The target is a transthyretin/hydroxyisourate hydrolase domain-containing protein from Rhodobacterales: MAQITTHTLNSLDGTHASNVEVKLSLHGTEIFSGATDEGGRLKFDIDISSYQSTDEFFLSFGIGKLFGLKKKNKSGVKINYAALSFQMPDKDGQYHIPVIMSPNGCSFWWSG

The starting binder is a nanobody, numbered sequentially along its chain: EVQLVESGGGLVQAGGSLRLSCVASGILVEDHQLAWYRQPPGNERDWVATISPTAIGYADSVKGRFTVSRDNAKNTLYLQMNSLEPEDTATYYCWDNNSKIWGQGTLVTVSS

Computed backbone of the complex, before any changes:
Amino acid sequence: MAQITTHTLNSLDGTHASNVEVKLSLHGTEIFSGATDEGGRLKFDIDISSYQSTDEFFLSFGIGKLFGLKKKNKSGVKINYAALSFQMPDKDGQYHIPVIMSPNGCSFWWSG
Amino acid sequence: EVQLVESGGGLVQAGGSLRLSCVASGILVEDHQLAWYRQPPGNERDWVATISPTAIGYADSVKGRFTVSRDNAKNTLYLQMNSLEPEDTATYYCWDNNSKIWGQGTLVTVSS
């Protein structure tokens, strides 16, 4: 099985961002959902043997709920989720995709 | 009509084990994204584990101690809880993400 891990961080105070909703979907169909724990971490395993290596998975993070106390941004835009798409060509691969979040932005990074 | 009925909660000593059951009707557990959540006394409902047709994941605080599984023939979701700690004391809820239905909850109390 492939494994997806993340670590959600709050850039304002350098702490873990707990209870951040994390969802994996393919072509609009939700495959898995969970939330980060007190340490800002989430891990799950997925059997992708029936999917194509070129399938585009979406991993989304509920960043709007983390900063929900912020009433407005300067542009008037409201961002509820941050997401990235990726492929999992190694059916037994480990994919670590952490995110650091602030009220007006976030950064993803990955190895490889 | 979708119904989820949890059972198996009770009082257990620290280090002990319990198995929770969630019997489903109106859905097939094999086709749905199902999860366990828990609500400690006076706290928010926290994600514990998710199982879907292709994916399985755990909160880091329970990984290695808890196992989510299903029995498709009995249309039942399970949570096997080992090495229980007082911090695991909570009401445990079964959740069907596809239908957005909660079970009624089953209370687990872990004494030291």

The site centers on two target strands, E30 to A35 and L42 to I46. The binder's CDR2 pairs backbone to backbone with target K43, D45 and D47, while its framework W47 lies across F32, G34, A35 and L42. Every structure and binding verdict here is computed rather than measured. Each candidate is made from the reference, the best design so far, and compared with it.

Is G57W/N97K bad news for binding?

Result: Yes, predicted binding falls sharply, and no reliable pose emerges. Binder G57 only grazes target F32, K43 and F44, and N97 hydrogen-bonds to target E30. Tryptophan may crowd the strands, but the two mutations cannot be judged separately.

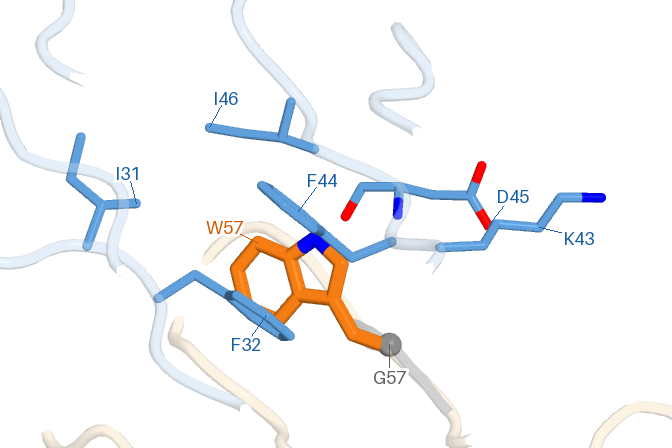
G57W laid onto the reference pose near target F32, K43 and F44, with the old side chain gray, the new one orange and target residues blue. Only one of the repeated predictions is pictured each time, with dashes for its possible hydrogen bonds; a bond that most other predictions lack is treated as absent in the text.

Is binding better after Q33E/Y58R, or not?

Result: Not better; it is predicted to be far worse, with no dependable placement. Binder Q33, in CDR1, packs against target F32 and S33 and hydrogen-bonds to S33, while Y58 pairs with the K43 backbone. Glutamate near target E30 or arginine near K43 could bring repulsion.

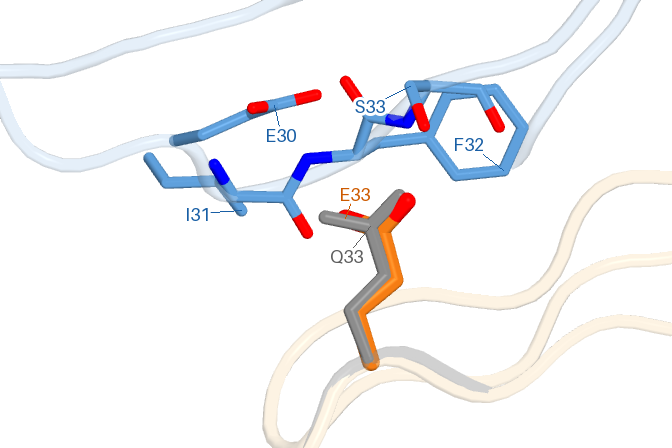
Q33E laid onto the reference pose near target E30, F32 and S33.

Does binding drop with T54V?

Result: No, predicted binding climbs. Binder position 54, in CDR2, keeps its backbone hydrogen bond to target D47 and now packs against I31 and I46. Swapping a hydroxyl for a methyl preserves the shape and probably suits these two isoleucines better. This candidate becomes the reference.

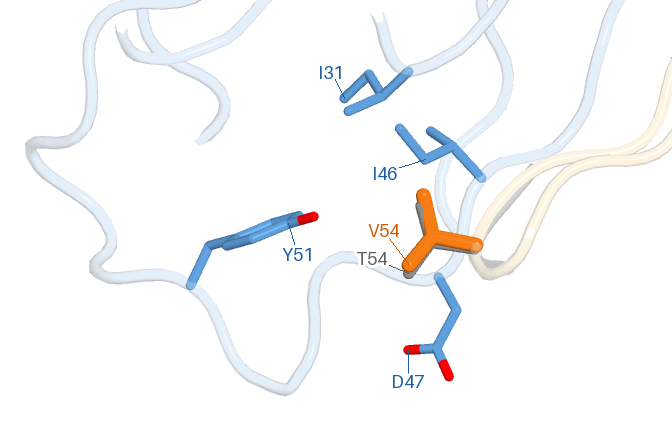
T54V beside target I31, I46 and D47.

G57H: good idea or bad idea for binding?

Result: Bad idea, by prediction: binding drops steeply and the pose becomes uncertain. This time binder G57 changes alone, suggesting that its spot beside target F32, K43 and F44 has little room for a ring, or needs glycine's backbone freedom.

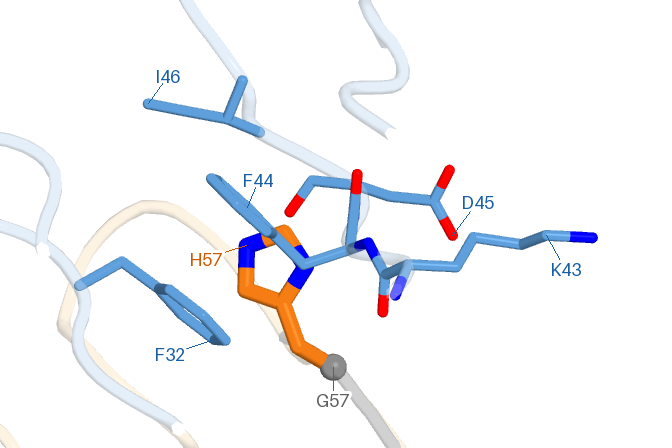
G57H laid onto the reference pose near target F32, K43 and F44.

Does N97Q hurt or help binding?

Result: Neither, as modelled. The longer amide in the binder's CDR3 keeps the hydrogen bond to target E30 and adds packing on E30 and S33. Binder Q33 also gains a bond to E30, while binder K100 approaches the like-charged target K23. These shifts may cancel, and N97 stays.

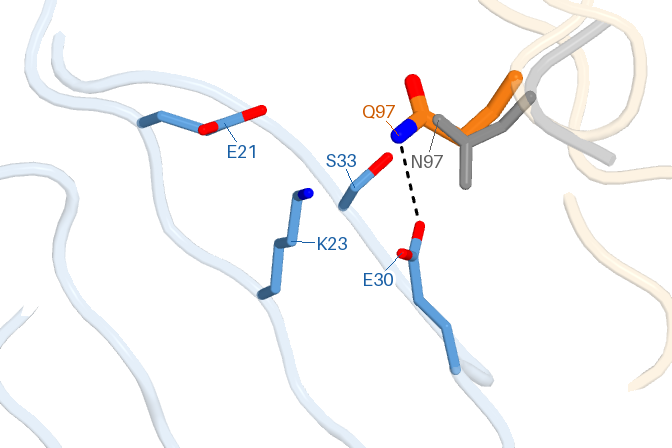
N97Q beside target E30 and S33.

Is I56V bad news for the binder?

Result: No, neither good nor bad for predicted binding. Binder position 56 holds target D45 through the backbone, which valine does too, so the missing carbon seems dispensable. Binder K63 stops packing on target K43, at no evident cost. The reference keeps I56.

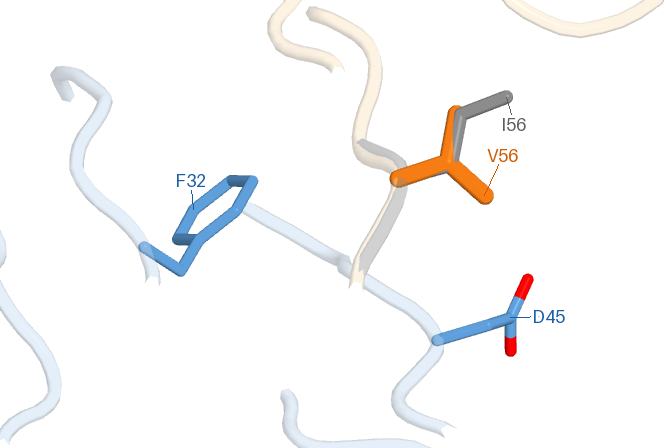
I56V beside target F32 and D45.

Does I56W/G57E leave binding better, or not?

Result: Not better. Expected binding is much weaker, and the complex cannot be modelled with confidence. Both mutations enlarge binder residues where CDR2 pairs with target K43 and D45. Losing G57 may be enough, so I56W cannot be judged.

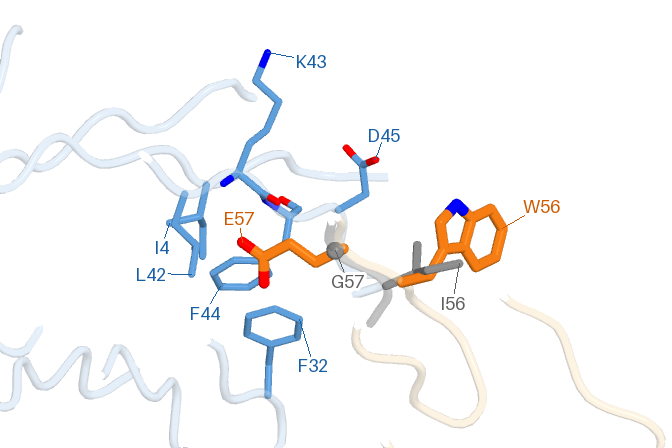
I56W/G57E laid onto the reference pose near target F32, K43 and D45.

With Q33H, does binding to the target drop?

Result: Yes, the prediction drops a long way and yields no trustworthy pose. Binder Q33 hydrogen-bonds to both the side chain and backbone of target S33. A rigid ring may fit poorly in its place beside F32.

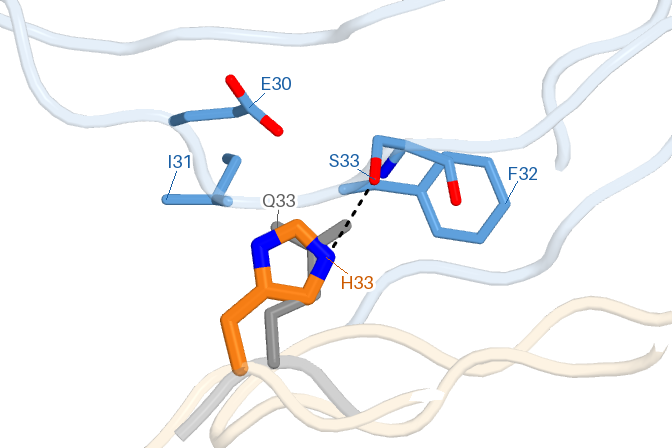
Q33H laid onto the reference pose near target F32 and S33.

Is I56S/N97G a good idea or a bad one?

Result: A bad one; computed binding falls heavily, leaving no settled pose. Binder serine 56 may support pairing with target D45 less well than the strand-favoring isoleucine or valine, and glycine 97 has no side chain to bond with E30. Either could be responsible.

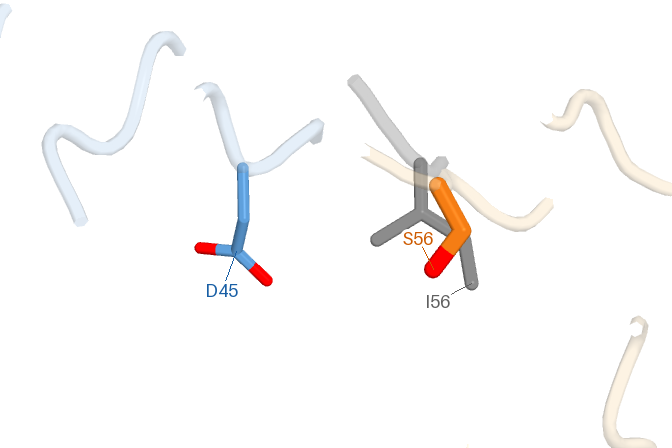
I56S laid onto the reference pose near target D45.

Does V54W hurt or help?

Result: It hurts predicted binding badly, and the binder's placement becomes doubtful. Its valine nestles against target I31 and I46. Tryptophan is also hydrophobic, but probably too large to sit there while the backbone bonds to D47.

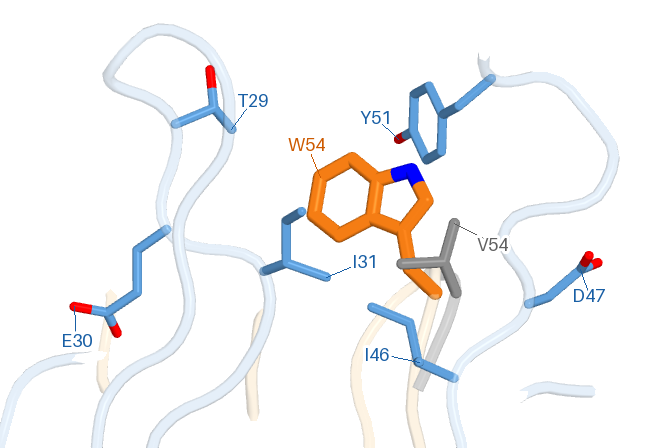
V54W beside target I31, I46 and D47.

Is Q33V/N97K bad news for binding?

Result: No, the prediction is good news. Binder V33 gives up the bonds to target S33 and packs against E30, I31 and F32. Binder K97 trades its E30 hydrogen bond for a salt bridge to E21 and packing on E30 and S33, though it lies near the positive K23. Elsewhere, binder D60 loses its backbone bond to target D37, and K63 its packing on K43. The pair enters the reference, with neither mutation yet earning sole credit.

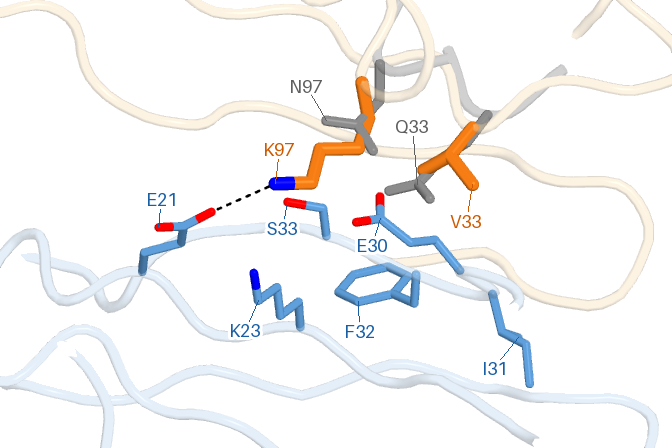
Q33V/N97K beside target E21, K23, E30, I31 and F32.

Is binding better after A55G, or not?

Result: No, it is modelled as far worse, without a convincing pose. Binder A55, in CDR2, packs against target F32 and I46. Removing its methyl probably leaves a gap and loosens the loop.

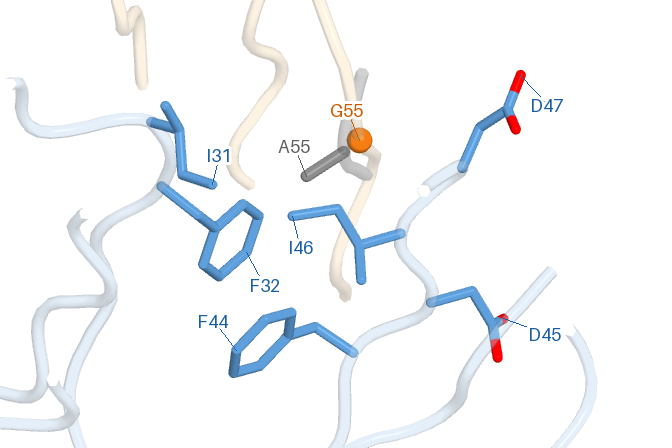
A55G beside target F32 and I46.

Does binding drop for the T50S/A55K candidate?

Result: Yes, predicted binding plunges and no clear arrangement remains. Binder T50, in CDR2, packs on target F32 and hydrogen-bonds to the S33 backbone. Serine keeps the hydroxyl but loses a methyl, while lysine puts a long, charged chain into A55's hydrophobic spot. Their separate costs are unknown.

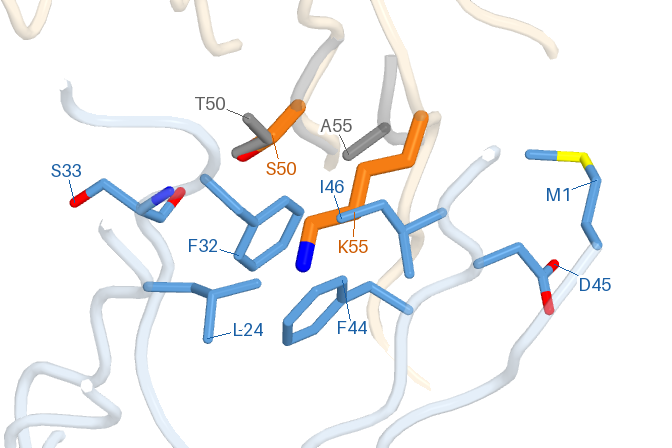
T50S/A55K laid onto the reference pose near target F32, S33 and I46.

S52P: good idea or bad idea?

Result: Bad idea; expected binding drops greatly, and the pose is unreliable. Binder S52 hydrogen-bonds to the backbone of target I31. Proline cannot donate such a bond and may also distort CDR2.

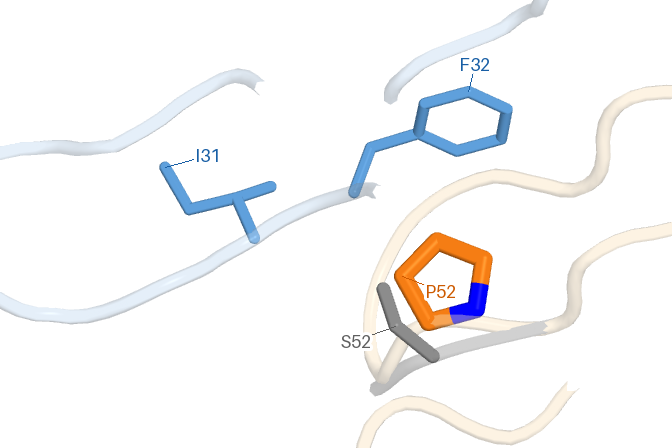
S52P laid onto the reference pose near target I31 and F32.

Does K97N hurt or help binding?

Result: It helps, according to the prediction. The restored binder asparagine gives up the salt bridge to target E21 but escapes K23, hydrogen-bonds to E30 and S33, and packs on S33. Binder K100 gains a salt bridge to E30, though it nears K23, and V33 no longer touches E30. This candidate becomes the reference. Since undoing the lysine helps, the earlier paired gain points to Q33V, probably through compact hydrophobic packing.

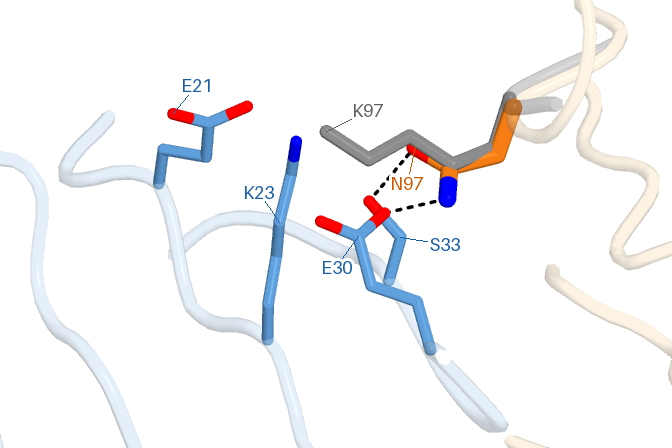
K97N beside target E21, K23, E30 and S33.

Is T50Y bad news for the binder?

Result: Yes, very bad news for computed binding, with no credible pose. Tyrosine at binder position 50 probably cannot fit against target F32 or place its hydroxyl where threonine reaches the S33 backbone.

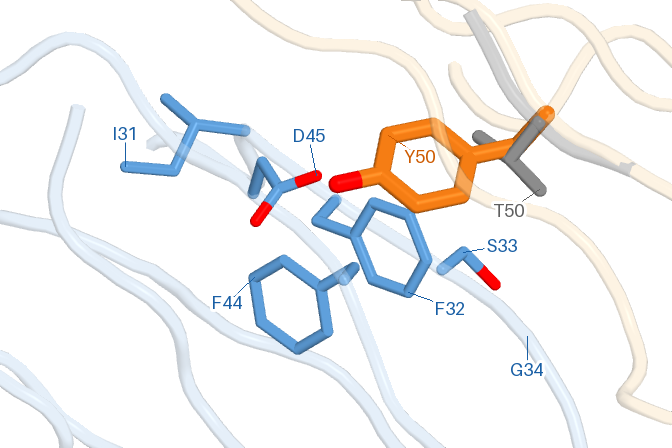
T50Y laid onto the reference pose near target F32 and S33.

Is binding better after L28K, or not?

Result: Not better; it is predicted to be about the same. Neither residue at this binder CDR1 position makes lasting contact with the target, which likely explains the indifference. L28 stays.

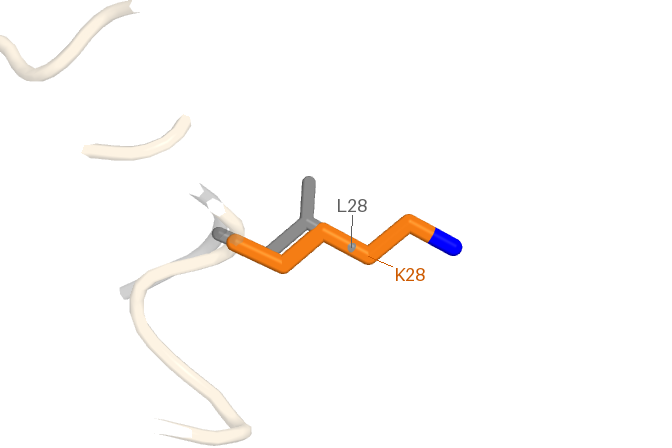
L28K, with no target residue close enough to draw.

Does binding drop with T50Y/S52Y?

Result: Yes, modelled binding drops severely, and the pose is unresolved. Two large rings replace the small binder residues that bond to the backbone of target S33 and I31. T50Y already fares poorly alone, so the effect of S52Y is unknown.

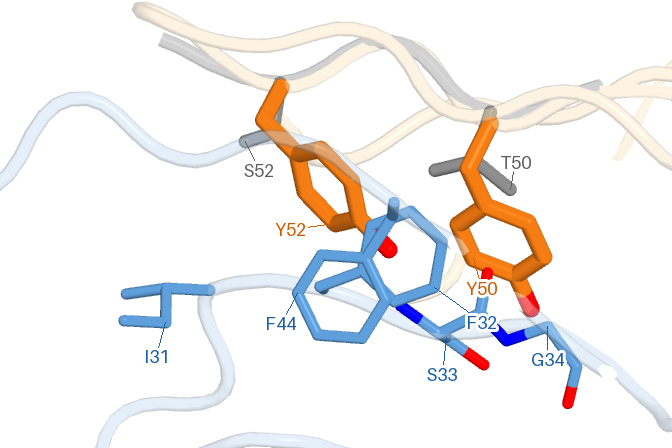
T50Y/S52Y laid onto the reference pose near target I31, F32 and S33.

The best design overall carries Q33V/T54V, has a confidently modelled interface, and is predicted to bind far better than the start: EVQLVESGGGLVQAGGSLRLSCVASGILVEDHVLAWYRQPPGNERDWVATISPVAIGYADSVKGRFTVSRDNAKNTLYLQMNSLEPEDTATYYCWDNNSKIWGQGTLVTVSS

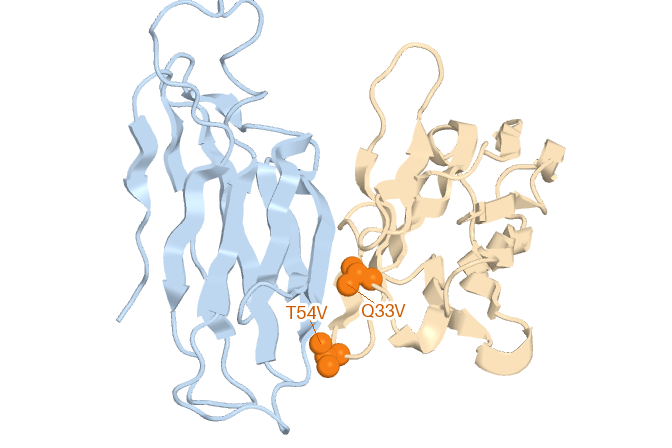
The whole final complex, with the target pale blue, the binder pale orange and side chains that differ from the start as orange spheres.

For this target, the predictions favor compact hydrophobic side chains around its I31, F32 and I46: valine at binder positions 33 and 54, and alanine at 55. They favor keeping binder G57 and a CDR2 backbone paired with target D45 and D47, with isoleucine or valine at 56. The small hydroxyl-bearing binder residues T50 and S52 bond to the target's backbone, and a neutral amide at 97 suits target E30 better than lysine does. Binder W47 also covers target F32 to L42 through its contacts with F32, G34, A35 and L42, though no candidate tests it.

The predictions argue against rings at binder positions 33, 50, 54 and 57, proline at 52 and glycine at 55. At this site, they reward a close fit over added bulk.